# Editing a nanobody against a SnoaL-like protein

Let's begin with a phenylalanine. It sits on a strand of our target, a SnoaL-like domain-containing protein from a Verrucomicrobiota bacterium, and offers an aromatic ring beside a helix that mixes leucines with charged residues.

Here is the target: MNEDAALSMLLRNLKHDQVYAKRISLDCVTFDTEEKTNAYFQFALRENHTAKCGGDPDTSPIVDRYRVYRASGKIEWLNAVEDNWQPYNRSRIK

And here is our starting binder, a nanobody of 113 residues: DVQLVESGGGLVQPGGSLRLSCAASESLSSLAVLAWYRQGPGEQRELVAVILSPDFILYADSVKGRFTISRDNAKNMVYLLMSNLRPEDTAVYYCNRLVGGPWGQGTQVTVSS

Here is the predicted structure of the unmutated complex.
């Protein structure tokens, strides 16, 4: 799958599972492609600090990182506490 | 990269309506995630609406219920129908892929009392 399809799959899962419903609105998040490999796309979700969304306009902190695998469509989430990649699972993402 | 050209902006009174258009330079895939953004004077560009498919659309809270994003893949067009416009909607409106790409010149929308 291409980059657009990979981001589309990630967004469908995040919205369906309401991952950020109590944390940050998805319209206050930006999506950066940090890495493109033959195996996966790596996306960083960052806070978009605007007048509406709040925060320091000179910063854009990381919310979470995800990998979407090109062949399988498998999604992985970076557990920042454990510093390892884990299968995407709504119950693990806080 | 796909070039996206915005049009349809103008001067409108509060409570009025406008339809913005975004023309793509090449075929848009049904898998492409497209968005409208806006930037008011002295402000950062902010997300207004995202469309993946007719059943997957996101709106910024400030425009929900007033703006409608749509796409016509046959015409390679993305639209933003704006109704019940307010002075705070005054901005340059931009269309882009959500994954990013070159920004167009945008189209100015001015809502003046």
């Amino acid at each position: 799958m291409n980059e657009d399809a990979a981001l589309s799959m990630l967004l469908r899962n995040l919205k369906h599972d309401q991952v950020y419903a109590k944390r940050i609105s998805l319209d206050c998040v930006t999506f950066d492609t940090e890495e493109k490999t033959n195996a996966y796309f790596q996306f960083a979700l960052r806070e978009n600090h605007t007048a509406k969304c709040g925060g320091d306009p000179d910063t854009s902190p990381i919310v979470d990182r995800y990998r979407v695998y090109r062949a399988s469509g498998k999604i992985e989430w970076l557990n920042a506490v454990e510093d390892n990649w884990q299968p995407y699972n709504r119950s693990r993402i806080k | 990269d796909v070039q996206l050209v915005e049009s349809g902006g103008g001067l409108v009174q509060p409570g009025g309506s406008l339809r913005l258009s975004c023309a793509a330079s090449e075929s848009l895939s049904s898998l492409a995630v497209l968005a409208w953004y806006r930037q008011g004077p002295g402000e950062q560009r902010e997300l207004v609406a995202v469309i993946l498919s007719p059943d997957f659309i996101l709106y910024a809270d400030s425009v929900k219920g007033r703006f409608t994003i749509s796409r016509d893949n046959a015409k390679n067009m993305v639209y933003l129908l704006m109704s019940n416009l307010r002075p705070e909607d005054t901005a340059v409106y931009y269309c882009n892929r959500l994954v990013g790409g070159p920004w167009g010149q945008g189209t100015q929308v001015t809502v003046s009392s």

Every structure, and every gain, loss or tie in binding, is a computed estimate rather than a measurement. Numbering runs sequentially along each chain, with no antibody scheme. Each candidate is made from the best design so far, the baseline. Edits are always in the binder, and the residues they touch belong to the target.

1. We start with Val33His in CDR1 and Leu58Val in CDR2. Val33 rests on the target's Ser8, and Leu58 lies against its Lys15 and Leu26. Set against the baseline, this candidate is predicted to bind less well. It has no reliable placement on the target, so we have no new contacts to read. Histidine may crowd the helix, or valine may fall short of its partners.

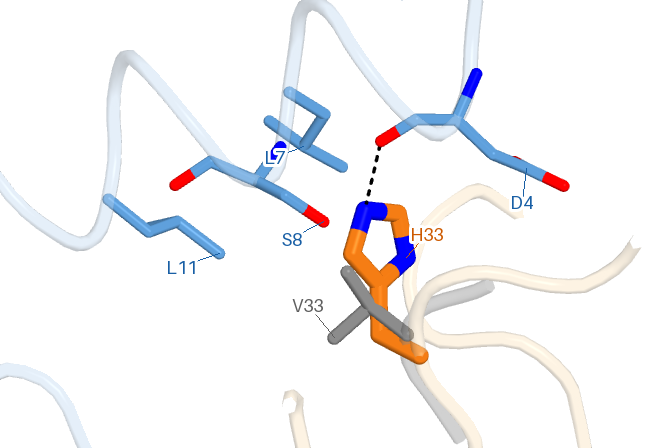
Val33His near target Asp4, Leu7, Ser8 and Leu11, with the old side chain gray, the new one orange and target residues blue. In every panel, a dashed line is a polar contact in that particular model; the description keeps to bonds found in a majority of the models.

2. Now take Leu31Glu and Leu52Ile. Leu31 touches the target's Ala5, and Leu52 its Ser8 and Arg12. The predicted effect on the binder's hold: far tighter. Glu31 meets Asp4 and Ala5 and hydrogen-bonds to Ser8, while Ile52 keeps the old partners. Elsewhere, binder Val33 gains target Leu7 and Leu11, and binder Asp55 forms a salt bridge with Arg12, although binder Ile57 and Val99 let go of Lys15 and Glu3, respectively. The pair probably seats the binder better along the helix, and we carry both edits forward.

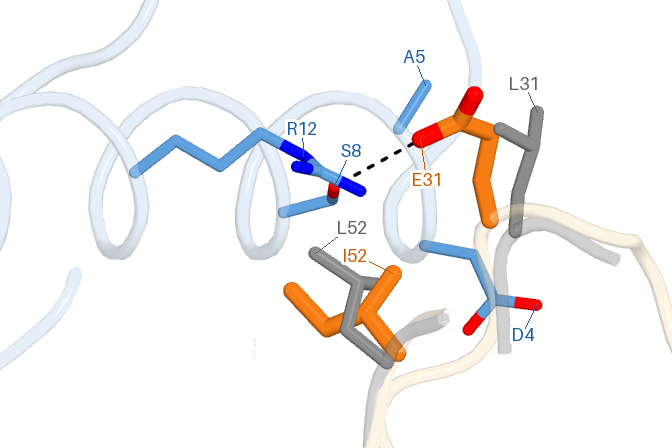
Leu31Glu and Leu52Ile beside target Asp4, Ala5, Ser8 and Arg12.

3. This candidate pairs Leu58Val with Leu98Ile in CDR3. Leu58 covers the target's Lys15 and Leu26, and Leu98 its Leu7 and Phe31, the ring we began with. The short version: much worse predicted binding. No dependable complex emerges. Valine shortens one side chain and isoleucine reshapes the other, so either could spoil a close hydrophobic fit.

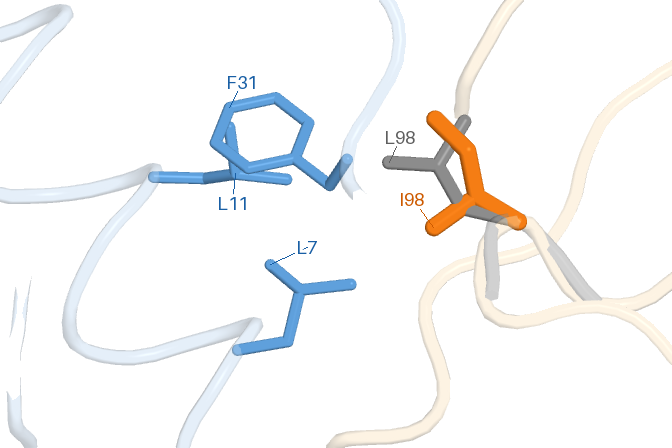
Leu98Ile with target Leu7, Leu11 and Phe31.

4. Next come Val33Ile and Leu58Val. Val33 now nestles among the target's Leu7, Ser8 and Leu11, while Leu58 still meets Lys15 and Leu26. Should these edits be made, recognition is expected to deteriorate sharply, leaving the binder's position uncertain. Valine at 58 is common to every setback so far, which makes it a suspect, but it never appears alone.

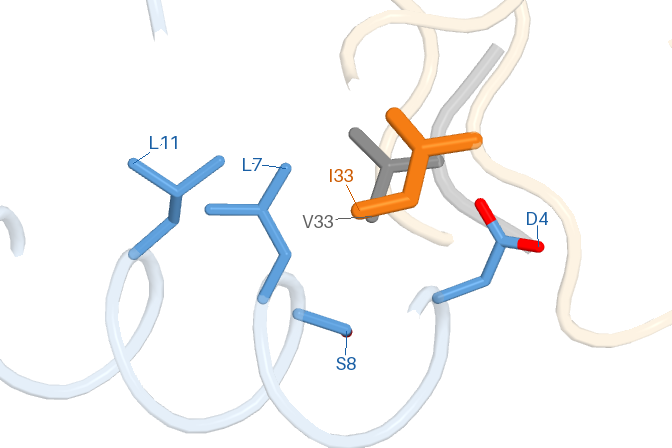
Val33Ile among target Asp4, Leu7, Ser8 and Leu11.

5. Consider Ala32Gly with Phe56Tyr. Ala32 only grazes the target's Asp4, whereas Phe56 lies across Leu11, Arg12 and Lys15. Compared with the baseline, the candidate's computed binding is far inferior, with no trustworthy arrangement to inspect. Glycine may make CDR1 too flexible, or tyrosine may bury a hydroxyl where it finds no partner.

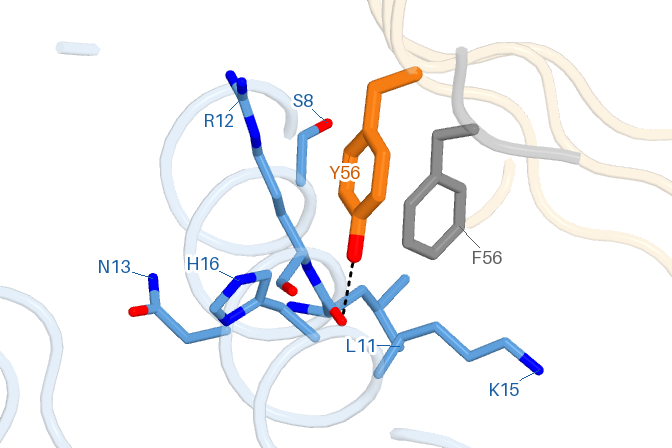
Phe56Tyr and its target neighbors, including Leu11, Arg12 and Lys15.

6. Here we have Glu31Asp and Leu58Ile. Glu31 touches the target's Asp4 and Ala5 and hydrogen-bonds to Ser8; Leu58 sits on Lys15 and Leu26. The modelled effect on the hold: about the same, so the baseline stays. The shorter Asp31 keeps the packing but loses the hydrogen bond, and Ile58 retains both partners. Unless the edits offset each other, that bond seems dispensable and isoleucine a fair substitute.

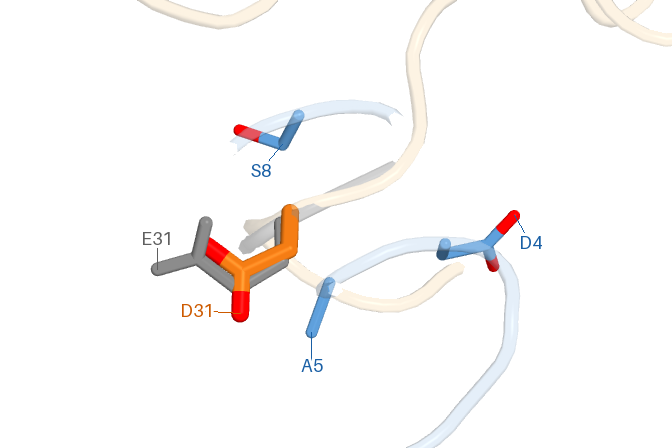
Glu31Asp beside target Asp4, Ala5 and Ser8.

7. We turn to Ser53Leu and Leu58Thr. Ser53 hydrogen-bonds to the target's Arg12, and Leu58 leans on Lys15 and Leu26. In brief: binding is predicted to be much worse. Leu53 makes a backbone hydrogen bond with Arg12, and Thr58 hydrogen-bonds to Lys15 but gives up Leu26. Binder Leu47 also loses target Asp27, and binder Ile52 loses Arg12. New contacts with target Asn48 and Glu3 apparently cannot repay the lost packing.

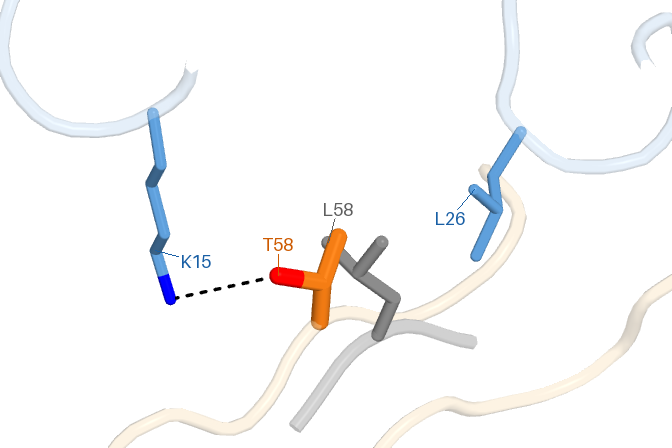
Leu58Thr with target Lys15 and Leu26.

8. Now for Ser53Gln and Val99Leu. Ser53 has its hydrogen bond to the target's Arg12, and Val99 touches Leu7, Phe31 and Asp32. With these edits, recognition is expected to improve. Gln53 merely brushes Arg12, but Leu99 keeps valine's partners and extends to target Glu3 and Phe43. That wider coverage is a plausible cause, although the edits are not tested separately. Both join the baseline.

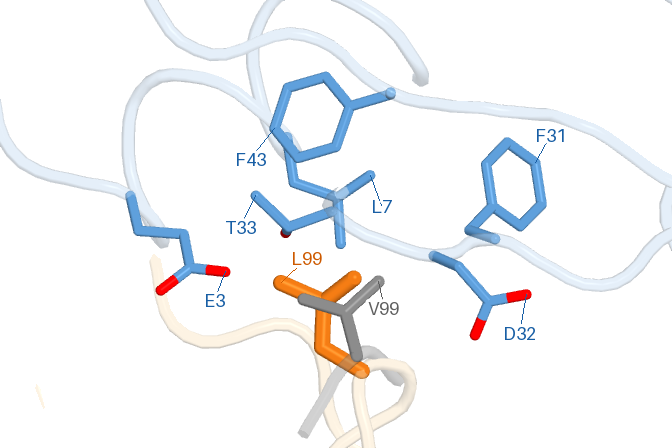
Val99Leu among target Glu3, Leu7, Phe31, Asp32, Thr33 and Phe43.

9. This candidate combines Ser29Lys, Glu31Gln, Leu58Trp and Leu98Tyr. In the current baseline, Ser29 skims the target's Asp4, Glu31 meets Ala5 and Ser8, Leu58 meets Lys15 and Leu26, and Leu98 rests on Phe31. Against that baseline, predicted binding is far inferior. The binder finds no convincing seat, perhaps because the aromatic rings need more room than the leucines they replace.

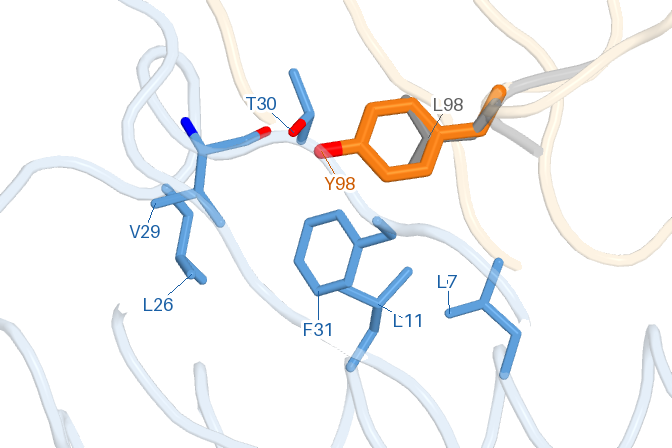
Leu98Tyr, overlaid on the baseline's pose, near target Leu7, Leu11, Leu26 and Phe31.

10. Take Ile52Glu with Phe56Tyr. Both old residues face the target's helix, Ile52 at Ser8 and Arg12, Phe56 at Leu11, Arg12 and Lys15. The computed effect on the hold: far looser, with no settled geometry. You might expect glutamate to pair with Arg12, but arginine also offers a hydrocarbon stem, and nonpolar neighbors may suit it better here.

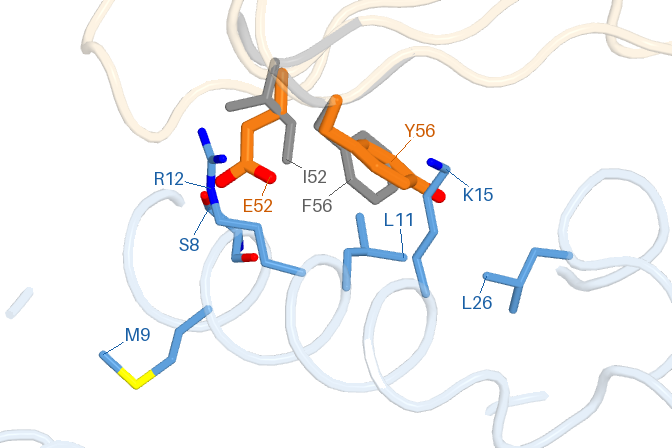
Ile52Glu and Phe56Tyr, overlaid on the baseline's pose, near target Ser8, Leu11, Arg12 and Lys15.

11. Next are Asp55Gln, Phe56Asn, Leu58Ile and Leu99Phe. Asp55 forms a salt bridge with the target's Arg12, Phe56 covers the helix around it, Leu58 touches Lys15 and Leu26, and Leu99 fills the patch around Phe31. The short version: far worse expected binding. The model gives no firm contacts, but removing both a salt bridge and an aromatic ring from the helix could well be costly.

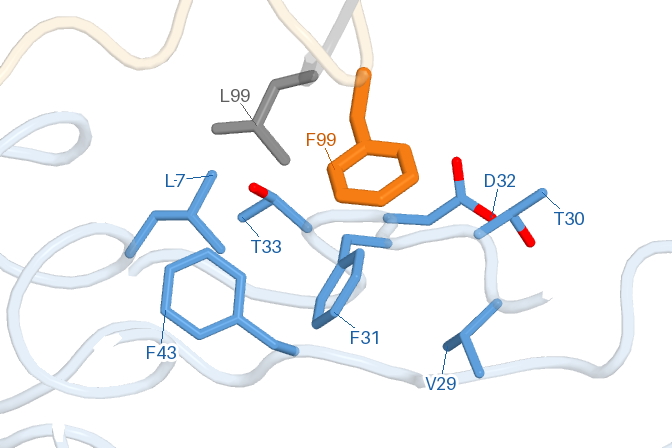
Leu99Phe, overlaid on the baseline's pose, near target Leu7, Phe31, Asp32 and Phe43.

12. Now we make Ser30Asp, Leu58Glu, Leu99Thr and Gly101Ser. Ser30 and Gly101 have no lasting contact; Leu58 touches the target's Lys15 and Leu26, and Leu99 its Glu3, Leu7, Phe31, Asp32 and Phe43. With these edits in place, recognition is predicted to improve. Glu58 leaves Leu26 but lies along Lys15 and forms a salt bridge with it. Thr99 keeps Phe31 and Asp32 and hydrogen-bonds to target Thr33, while Asp30 and Ser101 remain unengaged. The framework gains hydrogen bonds to target Asn48 and Pro57, though near target Asp27 it loses Leu47's packing and brings in the like-charged Glu46. Well-matched polar partners may outweigh the lost hydrophobic contact. All four edits go forward.

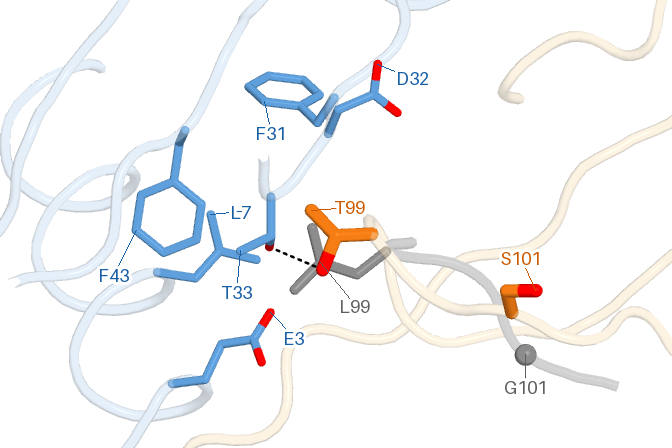
Leu99Thr and Gly101Ser, with target residues including Phe31, Asp32 and Thr33.

13. Consider Val50Ile, Ile52Leu, Arg97Asn and Thr99Leu. Val50 touches the target's Leu26, Ile52 meets Ser8 and Arg12, Arg97 forms a salt bridge with Asp4, and Thr99 engages Phe31 through Thr33. Beside the baseline, this candidate's modelled binding is far inferior, and its placement is unresolved. Earlier baselines accommodate leucine at 52 and at 99, so suspicion falls more on the lost charge at 97 or the added bulk at 50.

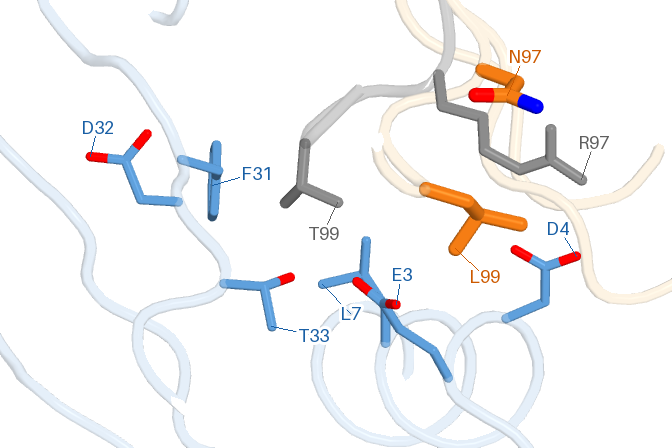
Arg97Asn and Thr99Leu, overlaid on the baseline's pose, near target Asp4, Leu7, Phe31 and Thr33.

14. Here the edits are Ile57Tyr, Tyr59Arg, Leu98Tyr and Thr99His. Ile57 has a backbone hydrogen bond to the target's Lys15 in this baseline, and Tyr59 just reaches Leu26. Leu98 sits among Leu7, Leu11 and Phe31, with Thr99 along Phe31 through Thr33. The expected effect on the hold: much looser. Without a credible complex, we can only suggest that polar rings at 98 and 99 fit poorly around Phe31.

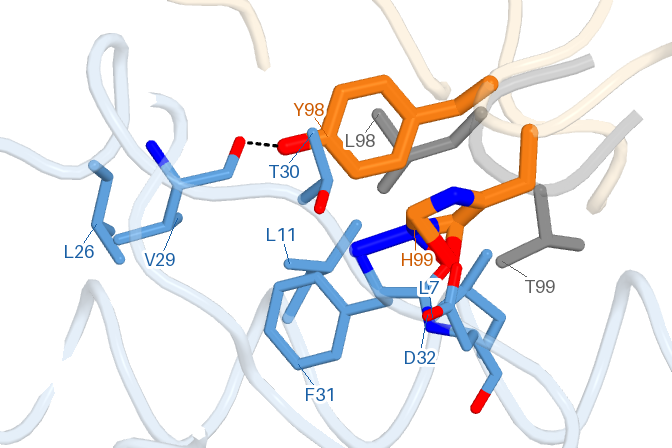
Leu98Tyr and Thr99His near target Leu7, Leu11, Phe31 and Asp32.

15. This candidate carries Val33Leu, Val50Ala, Phe56Val and Leu98Ile. Val33 and Phe56 flank the target's Leu11 along the helix, Val50 touches Leu26, and Leu98 meets Leu7, Leu11 and Phe31. In a phrase: predicted binding is much weaker. No clear binding position appears. Every replacement is still hydrophobic, which suggests that this surface also selects for size and shape.

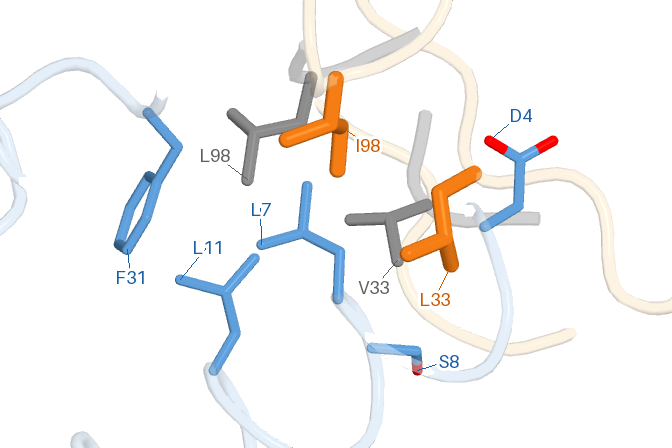
Val33Leu and Leu98Ile with target Asp4, Leu7, Ser8, Leu11 and Phe31.

16. Now take Glu31Asp and Ile57Gly. Glu31 rests on the target's Asp4 and Ala5, and Ile57 has its backbone bond to Lys15. Should we make these edits, recognition is predicted to deteriorate. Both positions keep their contacts, yet binder Asp55 loses its bridge to Arg12, binder Phe56 loses Leu11, and binder Gln44 loses its bond to target His49. New packing appears at binder Ile52, Asp61 and Thr99. Since Glu31Asp is tolerated in candidate 6, glycine loosening CDR2 seems the likelier explanation.

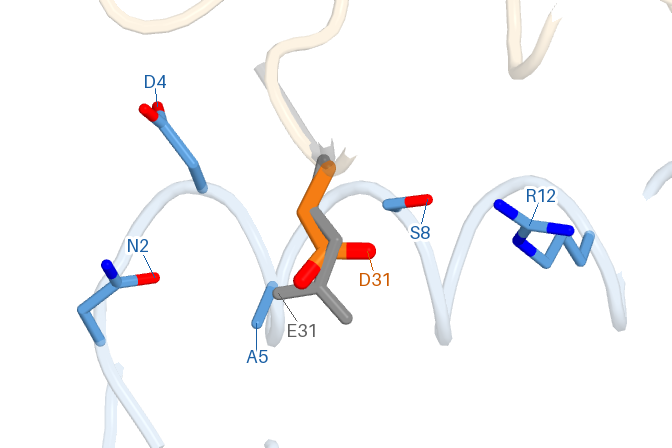
Glu31Asp near target Asn2, Asp4, Ala5, Ser8 and Arg12.

Our best design, then, is candidate 12, predicted to bind far better than the start, with a confidently modelled interface. Relative to the start, it carries Ser30Asp, Leu31Glu, Leu52Ile, Ser53Gln, Leu58Glu, Val99Thr and Gly101Ser.

Its sequence is: DVQLVESGGGLVQPGGSLRLSCAASESLSDEAVLAWYRQGPGEQRELVAVIIQPDFIEYADSVKGRFTISRDNAKNMVYLLMSNLRPEDTAVYYCNRLTGSPWGQGTQVTVSS

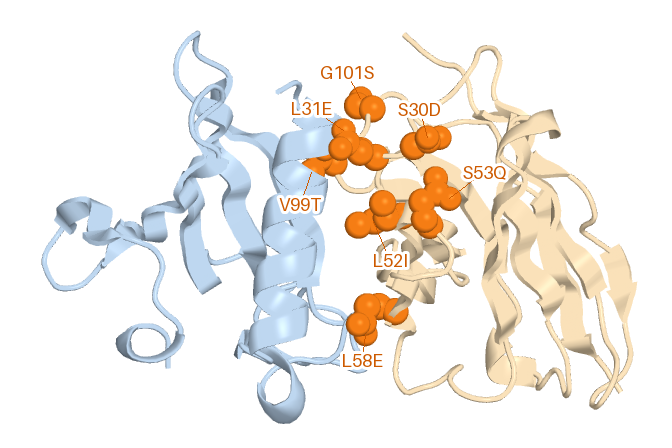
The whole final complex, with the target pale blue, the binder pale orange and side chains that differ from the start as orange spheres.

So what does this target want? The predictions favor a closely fitted hydrophobic center: binder Val33, Ile52 and Phe56 along the helix, Val50 on target Leu26, and Leu98 against target Leu7, Leu11 and Phe31. Around it they favor complementary charges, with binder Arg97, Asp55 and Glu58 paired to target Asp4, Arg12 and Lys15, respectively. Glutamate appears to suit binder position 31, and position 99 can use leucine for packing or, as in the best design, threonine for a hydrogen bond to the strand.

The predictions disfavor candidates that enlarge binder Val33, replace Phe56 or Leu98, put a short valine or threonine at 58, introduce glycine at 32 or 57, or remove the salt bridges. Because every candidate combines edits, each of these preferences remains an inference.